# Substitutions in a nanobody against an IDEAL domain-containing protein

The target was an IDEAL domain-containing protein from Bacillaceae.

Target sequence: MKRHLLNSPQSDESSIHSLLAEMILDEALLNFRKEKIEQEIDRALCEKNKDDFLRLCKELNELHRQYGYTM

Starting nanobody, numbered sequentially along the chain: EVQLVESGGGLVQPGGSLRLSCAASGFEFSFFPMSWVRQAPGKGLEWVATITGSGIASDYVDSVKGRFTISRDNAKKSLYLQMNSLRAEDTAVYYCAKNYFGGGEFDSRGQGTLVTVSS

Co-folded model of the target and the binder:
Amino acid sequence: MKRHLLNSPQSDESSIHSLLAEMILDEALLNFRKEKIEQEIDRALCEKNKDDFLRLCKELNELHRQYGYTM
Amino acid sequence: EVQLVESGGGLVQPGGSLRLSCAASGFEFSFFPMSWVRQAPGKGLEWVATITGSGIASDYVDSVKGRFTISRDNAKKSLYLQMNSLRAEDTAVYYCAKNYFGGGEFDSRGQGTLVTVSS
């Protein structure tokens, strides 16, 4: 199997490290946002606030769409 | 697609216990709060309990506090309701629901499991 010169080891290694770093940061940010939404859901449950609960669940649906199915 | 399948209902005497289960598929189960909702014969839907995605926080309708315990196993994608000290008024079809705390439309729910509490 042949590779084009565009995939030289030096260029490929730098690109791979950048891509991996972006993926790690993206996952960490999404987990942080999920945790924040979950804290607000906890508050809404304690306060019996149905409207906030519904809004926060819509935010979770949107975050899940970003988190699990981006291809 | 979201699929929720309830089980564990049946006939039980007053004061008895039942454990309901809900098998979830088609979504990232651990991400979302889950609830039990019930519908007594001839009545509307009543929210029973909700648990957060992590399982850290939960809350219940006052009529079941101290008798019912909601729990979840995120590894098995399963939601549970342990029902103790059952009363006739607990007779209902019990539904598992995603993202529900009452006062609105269901995001998703299963087909239900019947619990009958009778002498």

All structures and outcomes here came from computational prediction, and none was measured.

## F32L

The first variant, F32L in CDR1, was predicted to diminish binding sharply. In the starting design, our initial baseline, Phe32 rested against the target's Leu60, Asn61 and His64. With leucine, the nanobody could not be placed reliably, which suggests that a smaller hydrophobic group was a poor substitute for the flat ring.

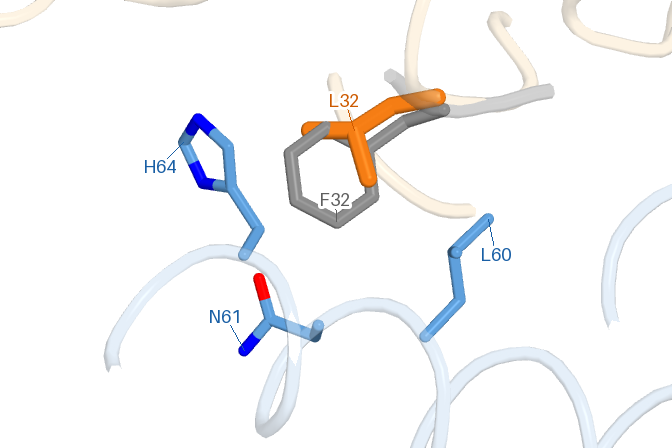
F32L, with the old side chain in gray, the new one in orange, and target residues Leu60, Asn61 and His64 in blue. The close-ups each come from a single predicted structure, whose polar contacts are dashed; the description keeps to bonds found in a majority of the models.

## G53F

Over in CDR2, G53F came out far behind in the prediction. The backbone of Gly53 had hydrogen-bonded to the target's Glu38, and the variant gave no dependable complex. Where the main chain approached a helix so closely, there was probably no room for a ring.

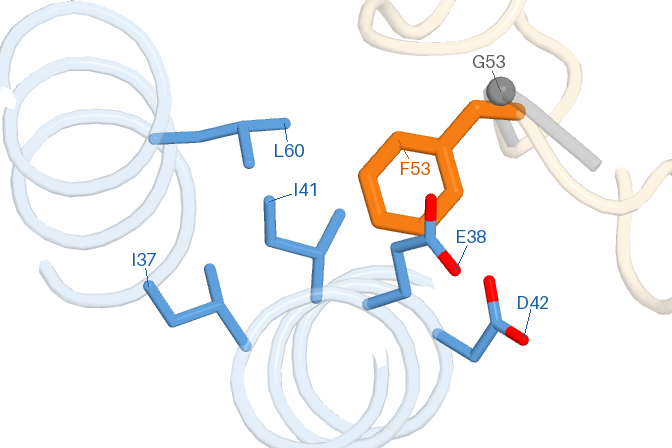
G53F beside target residues Ile37, Glu38, Ile41 and Asp42.

## G102I

G102I, in CDR3, was expected to hurt. Gly102 had only grazed the target's Lys50, so lost contacts hardly explain why the binding mode became uncertain. The loop may have needed a backbone shape that glycine allows and branched isoleucine resists.

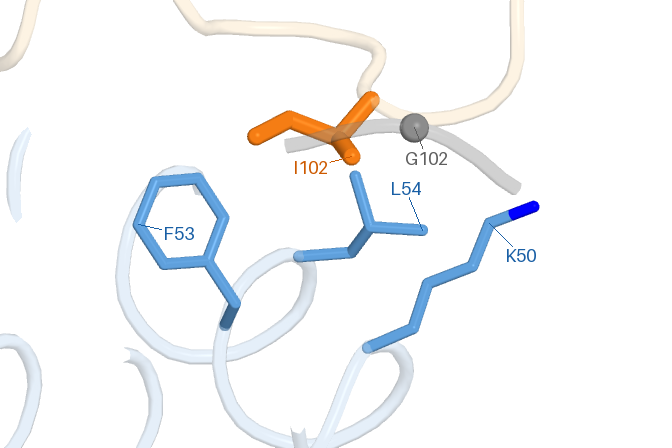
G102I near target residues Lys50, Phe53 and Leu54.

## D59M

Back in CDR2, D59M was predicted to diminish binding greatly. Asp59 had lain against the target's Lys48 and formed a salt bridge with it. Methionine has no charge to offer that lysine, a likely reason why no convincing complex emerged.

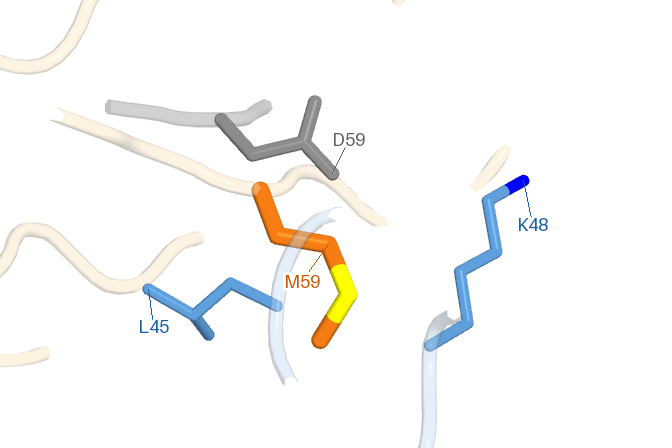
D59M with target residues Leu45 and Lys48.

## F101Y

F101Y, in CDR3, came out ahead in the prediction and became the baseline. Tyrosine kept the phenylalanine's contacts with the target's Leu45, Lys48, Lys50 and Phe53, with no evident bond from its hydroxyl.

The differences lay in CDR2. Thr52 gained a hydrogen bond to target Asp42 and packing against Asp42 and Leu45, while Ser54 lost a hydrogen bond to target Glu38. The benefit may therefore have come from a small shift in how the nanobody sat.

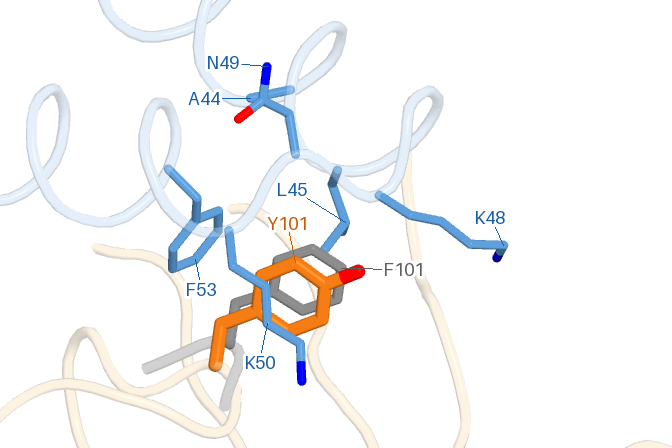
F101Y among target residues Leu45, Lys48, Lys50 and Phe53.

## S58I

Added to F101Y, the CDR2 substitution S58I was predicted to boost binding, and it was carried forward. Serine and isoleucine both merely brushed the target's Leu45, so local contacts did not explain the gain. A backbone hydrogen bond appeared between the nanobody's Gly102 and target Lys50, possibly reflecting an indirect effect.

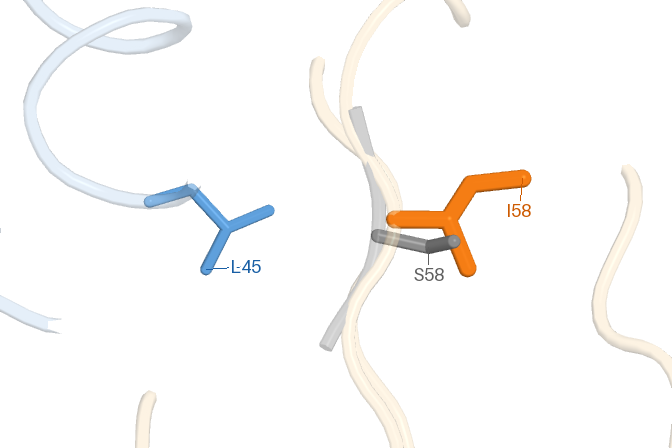
S58I next to target residue Leu45.

## T50V

Against the S58I/F101Y baseline, T50V came out behind in the prediction. Valine resembles threonine in shape, and at this CDR2 position both touched the target's Leu45 and Phe53. Nearby, however, nanobody Thr52 lost contact with target Ile41, and nanobody Ser54 lost its hydrogen bond to target Asp42. The threonine hydroxyl may have helped to position the loop.

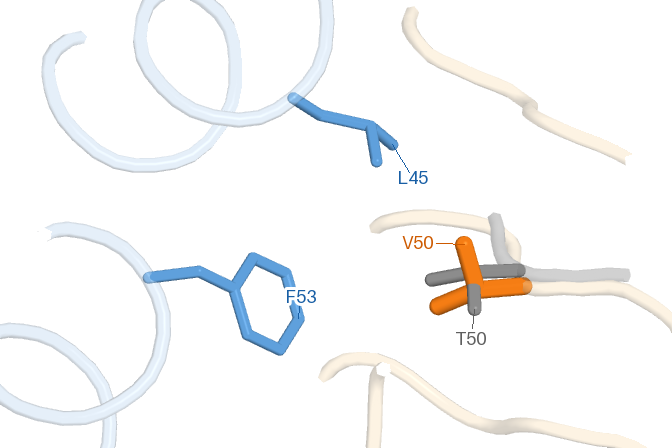
T50V against target residues Leu45 and Phe53.

## Y101G

Removing a CDR3 side chain with Y101G was expected to hurt. Tyr101 had packed against the target's Leu45, Lys48, Lys50 and Phe53, whereas glycine only skimmed Lys50, Phe53 and Leu54. The backbone hydrogen bond from nanobody Gly102 to target Lys50 also disappeared. In this baseline, apparently nothing made up for the missing ring.

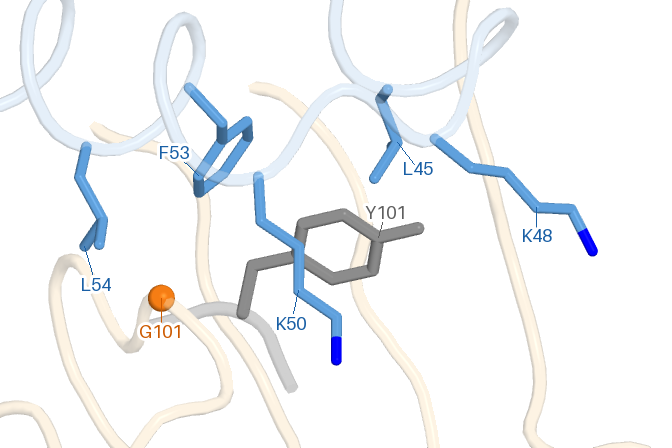
Y101G with target residues Leu45, Lys48, Lys50, Phe53 and Leu54.

## Y101H

At the same position, Y101H was predicted to diminish binding severely. The tyrosine's packing gave way to a complex too uncertain to interpret. Since glycine had at least kept a defined binding mode, size alone seems an insufficient explanation. Perhaps a polar imidazole was poorly suited to a patch of hydrophobic groups and lysines.

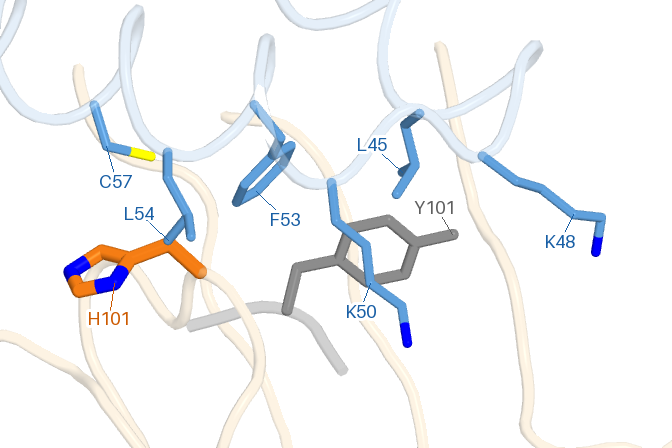
Y101H laid onto the baseline's pose, near target residues Leu45, Lys48, Lys50 and Phe53.

## E28M

In CDR1, E28M came out about level in the prediction and was not kept. Methionine preserved the glutamate's packing and backbone hydrogen bond with target His64, and also reached Tyr67. Elsewhere, contacts with the target's Cys57 and Lys50 were traded among nanobody residues, with no apparent net benefit.

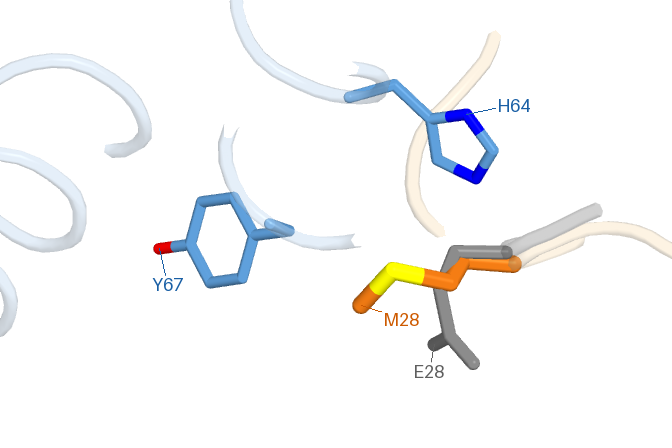
E28M beside target residues His64 and Tyr67.

## F31Y

F31Y was expected to hurt badly. Phe31, in CDR1, had nestled among the target's Lys34, Leu60, His64 and Tyr67, and adding just a hydroxyl left no trustworthy complex. That group may have been crowded, or buried without a partner. The same chemical change had been favored at position 101, so its surroundings evidently mattered.

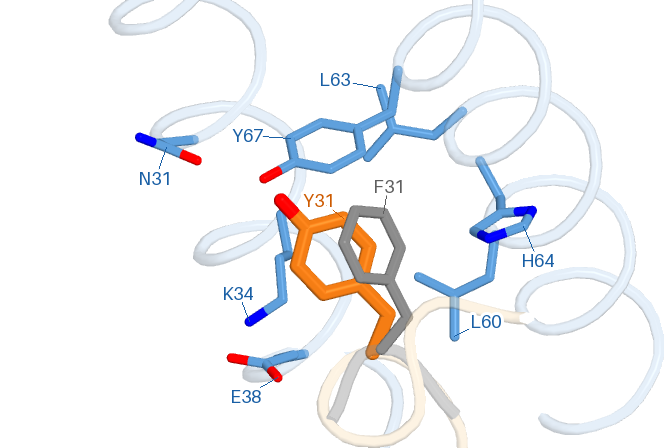
F31Y laid onto the baseline's pose, among target residues Lys34, Leu60, His64 and Tyr67.

## N99D

N99D, in CDR3, left predicted binding essentially unchanged, so asparagine stayed. Both side chains touched the target's Cys57 and hydrogen-bonded to Asn61, although the variant lost the backbone bond from nanobody Gly102 to target Lys50. Amides and carboxylates can both accept hydrogen bonds, which may explain the tolerance.

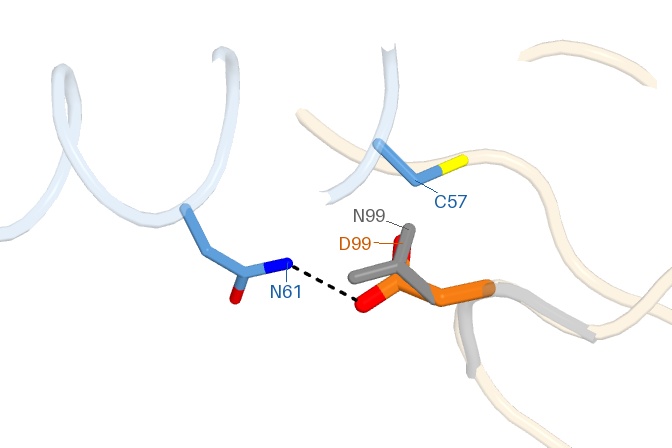
N99D with target residues Cys57 and Asn61.

## I56R

I56R, in CDR2, was expected neither to help nor to hurt, and the baseline stood. Arginine kept the isoleucine's contact with target Asp42 and added a salt bridge to it, while nanobody Gly102 again lost its bond to target Lys50. Pairing charges costs favorable interactions with water, which may have offset the gain.

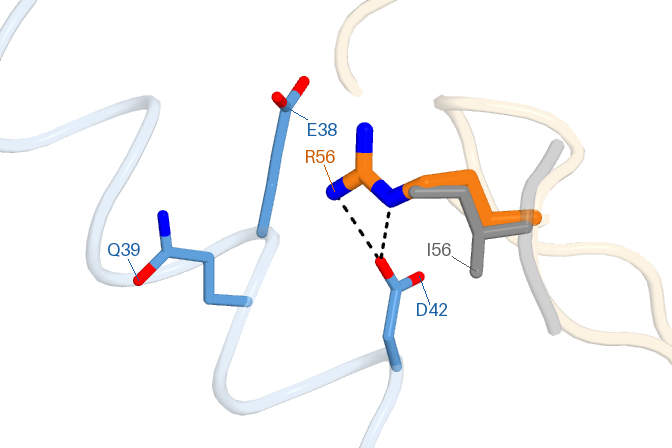
I56R near target residues Glu38, Gln39 and Asp42.

## F31L

F31L came out far behind in the prediction. Where Phe31 had met the target's Lys34, Leu60, His64 and Tyr67, leucine supported no clear arrangement. Taken with F31Y, this suggested a site that needed both the shape of an aromatic ring and a nonpolar tip.

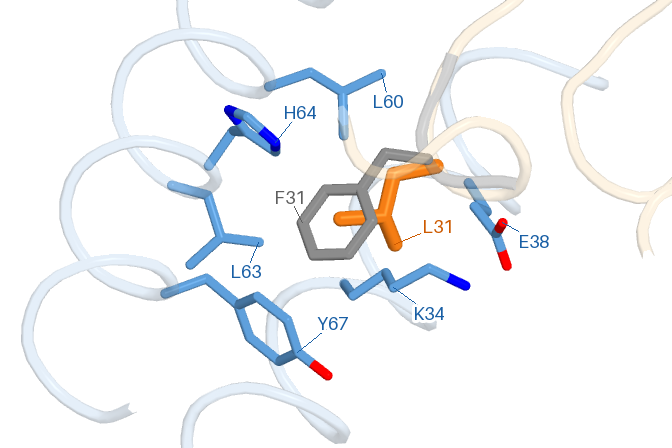
F31L laid onto the baseline's pose, with target residues Lys34, Leu60, His64 and Tyr67.

## P33I

Further along CDR1, P33I was predicted to diminish binding steeply. Pro33 had sat against the target's Phe53 and Cys57, and with isoleucine the nanobody's placement became doubtful. Proline is compact and restrains the backbone, and either property could have mattered here.

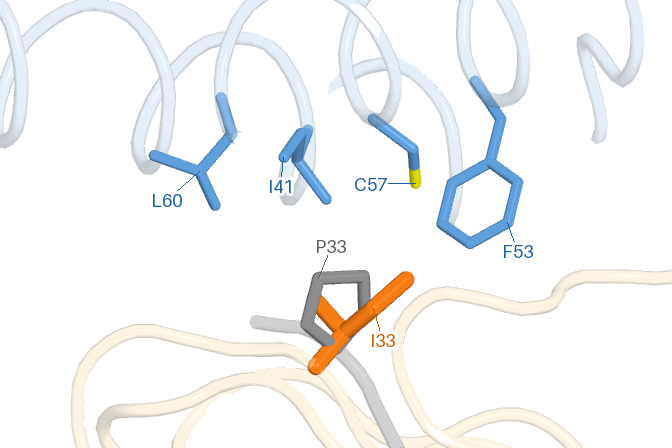
P33I facing target residues Ile41, Phe53, Cys57 and Leu60.

## E28W

E28W was predicted to boost binding and joined S58I/F101Y in the baseline. Glutamate had contacted only His64 on the target. Tryptophan kept that packing and the backbone hydrogen bond while spreading across Lys34, Leu63, Tyr67 and Gly68. Because methionine had made little difference, the broad ring probably mattered more than removing the charge.

The rest of the nanobody adjusted too. Pro33 reached target Ile41, and Ser54 gained a backbone hydrogen bond to target Glu38. Meanwhile, nanobody Phe31 released target His64 and Tyr67, and nanobody Gly102 lost its bond to target Lys50.

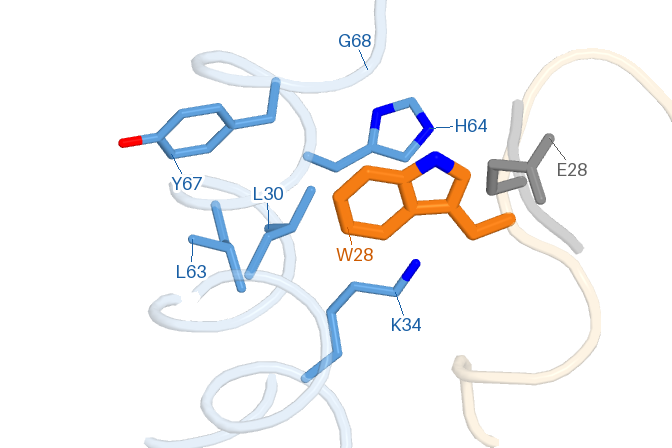
E28W among target residues Lys34, Leu63, His64, Tyr67 and Gly68.

## T52L

On this baseline, T52L was expected to hurt greatly. Thr52 had fitted against the target's Ile41, Asp42 and Leu45, hydrogen-bonding to Asp42. Leucine is bulkier and lacks the hydroxyl, and either difference might explain why no reliable complex was found.

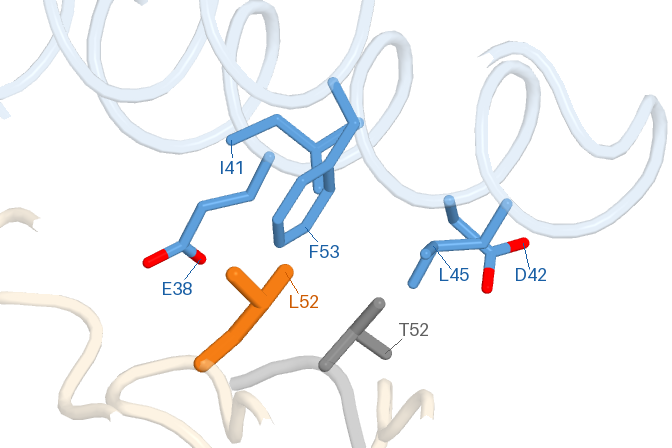
T52L beside target residues Ile41, Asp42 and Leu45.

## D59Y

D59Y fell far behind in the prediction. Asp59 had touched the target's Leu45 and paired with Lys48, while tyrosine left the binding mode unresolved. A flexible chain and an aromatic ring had now both fared poorly here, pointing to a need for aspartate's negative charge, its small size, or both.

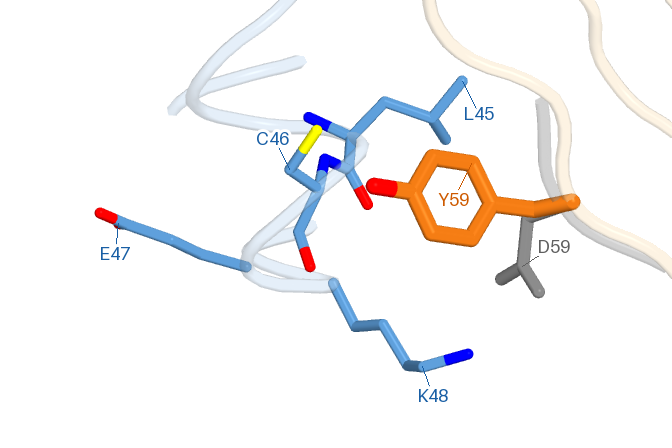
D59Y laid onto the baseline's pose, near target residues Leu45 and Lys48.

## Y101G

Tried again with Trp28 present, Y101G came out roughly even in the prediction and was not adopted. Glycine kept none of the tyrosine's steady contacts, and nanobody Asp107 lost a hydrogen bond to target Asn61. This time, however, the nanobody's Tyr100 settled against the target's Lys50, Phe53 and Leu54. The neighboring ring seemed to compensate, which would explain how one substitution had different outcomes on different baselines.

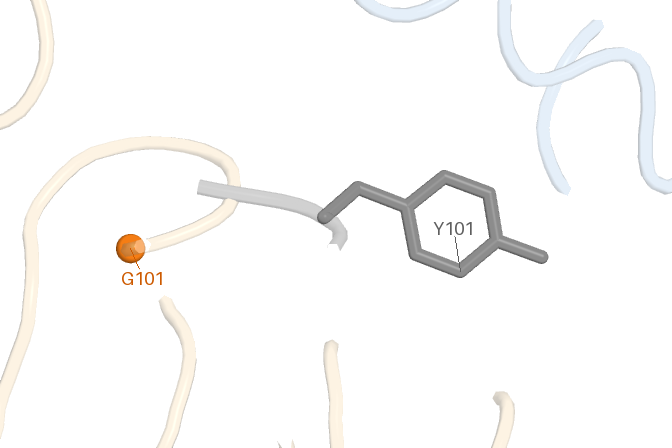
Y101G with the previous nanobody laid onto the new pose, and no target residue close enough to be drawn.

## E28W/S58I/F101Y

The best design overall carried E28W/S58I/F101Y. It came out far ahead of the start in the prediction, with moderate confidence in its modelled interface.

Final sequence: EVQLVESGGGLVQPGGSLRLSCAASGFWFSFFPMSWVRQAPGKGLEWVATITGSGIAIDYVDSVKGRFTISRDNAKKSLYLQMNSLRAEDTAVYYCAKNYYGGGEFDSRGQGTLVTVSS

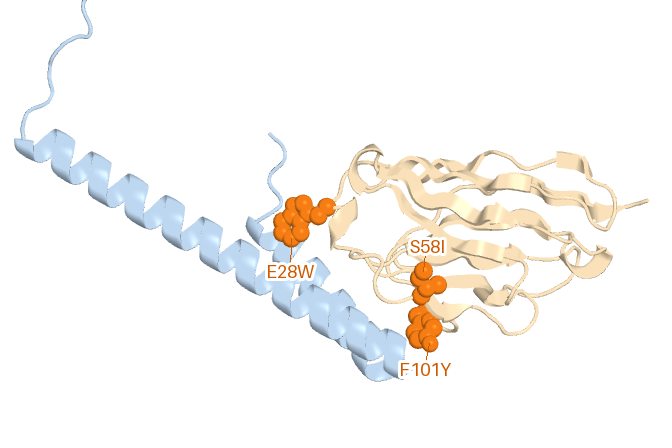
The whole final complex, with the target in pale blue, the nanobody in pale orange and the E28W/S58I/F101Y side chains as orange spheres.

So what did this target want from a binder? In CDR1, the predictions favored aromatic rings against its helices: tryptophan at 28 around target His64 and Tyr67, phenylalanine at 31 by target Lys34, and phenylalanine at 32 on target Leu60 and Asn61. Beside them, proline at 33 suited target Phe53 and Cys57.

In CDR2, they favored threonines at 50 and 52 near target Leu45, glycine at 53, and aspartate at 59 opposite target Lys48. Isoleucine at 58 was preferred for reasons that remained unclear. In CDR3, they favored glycine at 102 and a tyrosine against target Lys50 and Phe53, supplied by position 101 or, in one variant, by 100. Position 99 accepted either asparagine or aspartate as a partner for target Asn61.

The predictions argued against extra bulk at nanobody positions 33, 52, 53 and 102, valine at 50, leucine at 31 or 32, tyrosine at 31, histidine at 101, and large neutral residues at 59. They favored keeping those closely fitted positions intact while extending aromatic contact from position 28.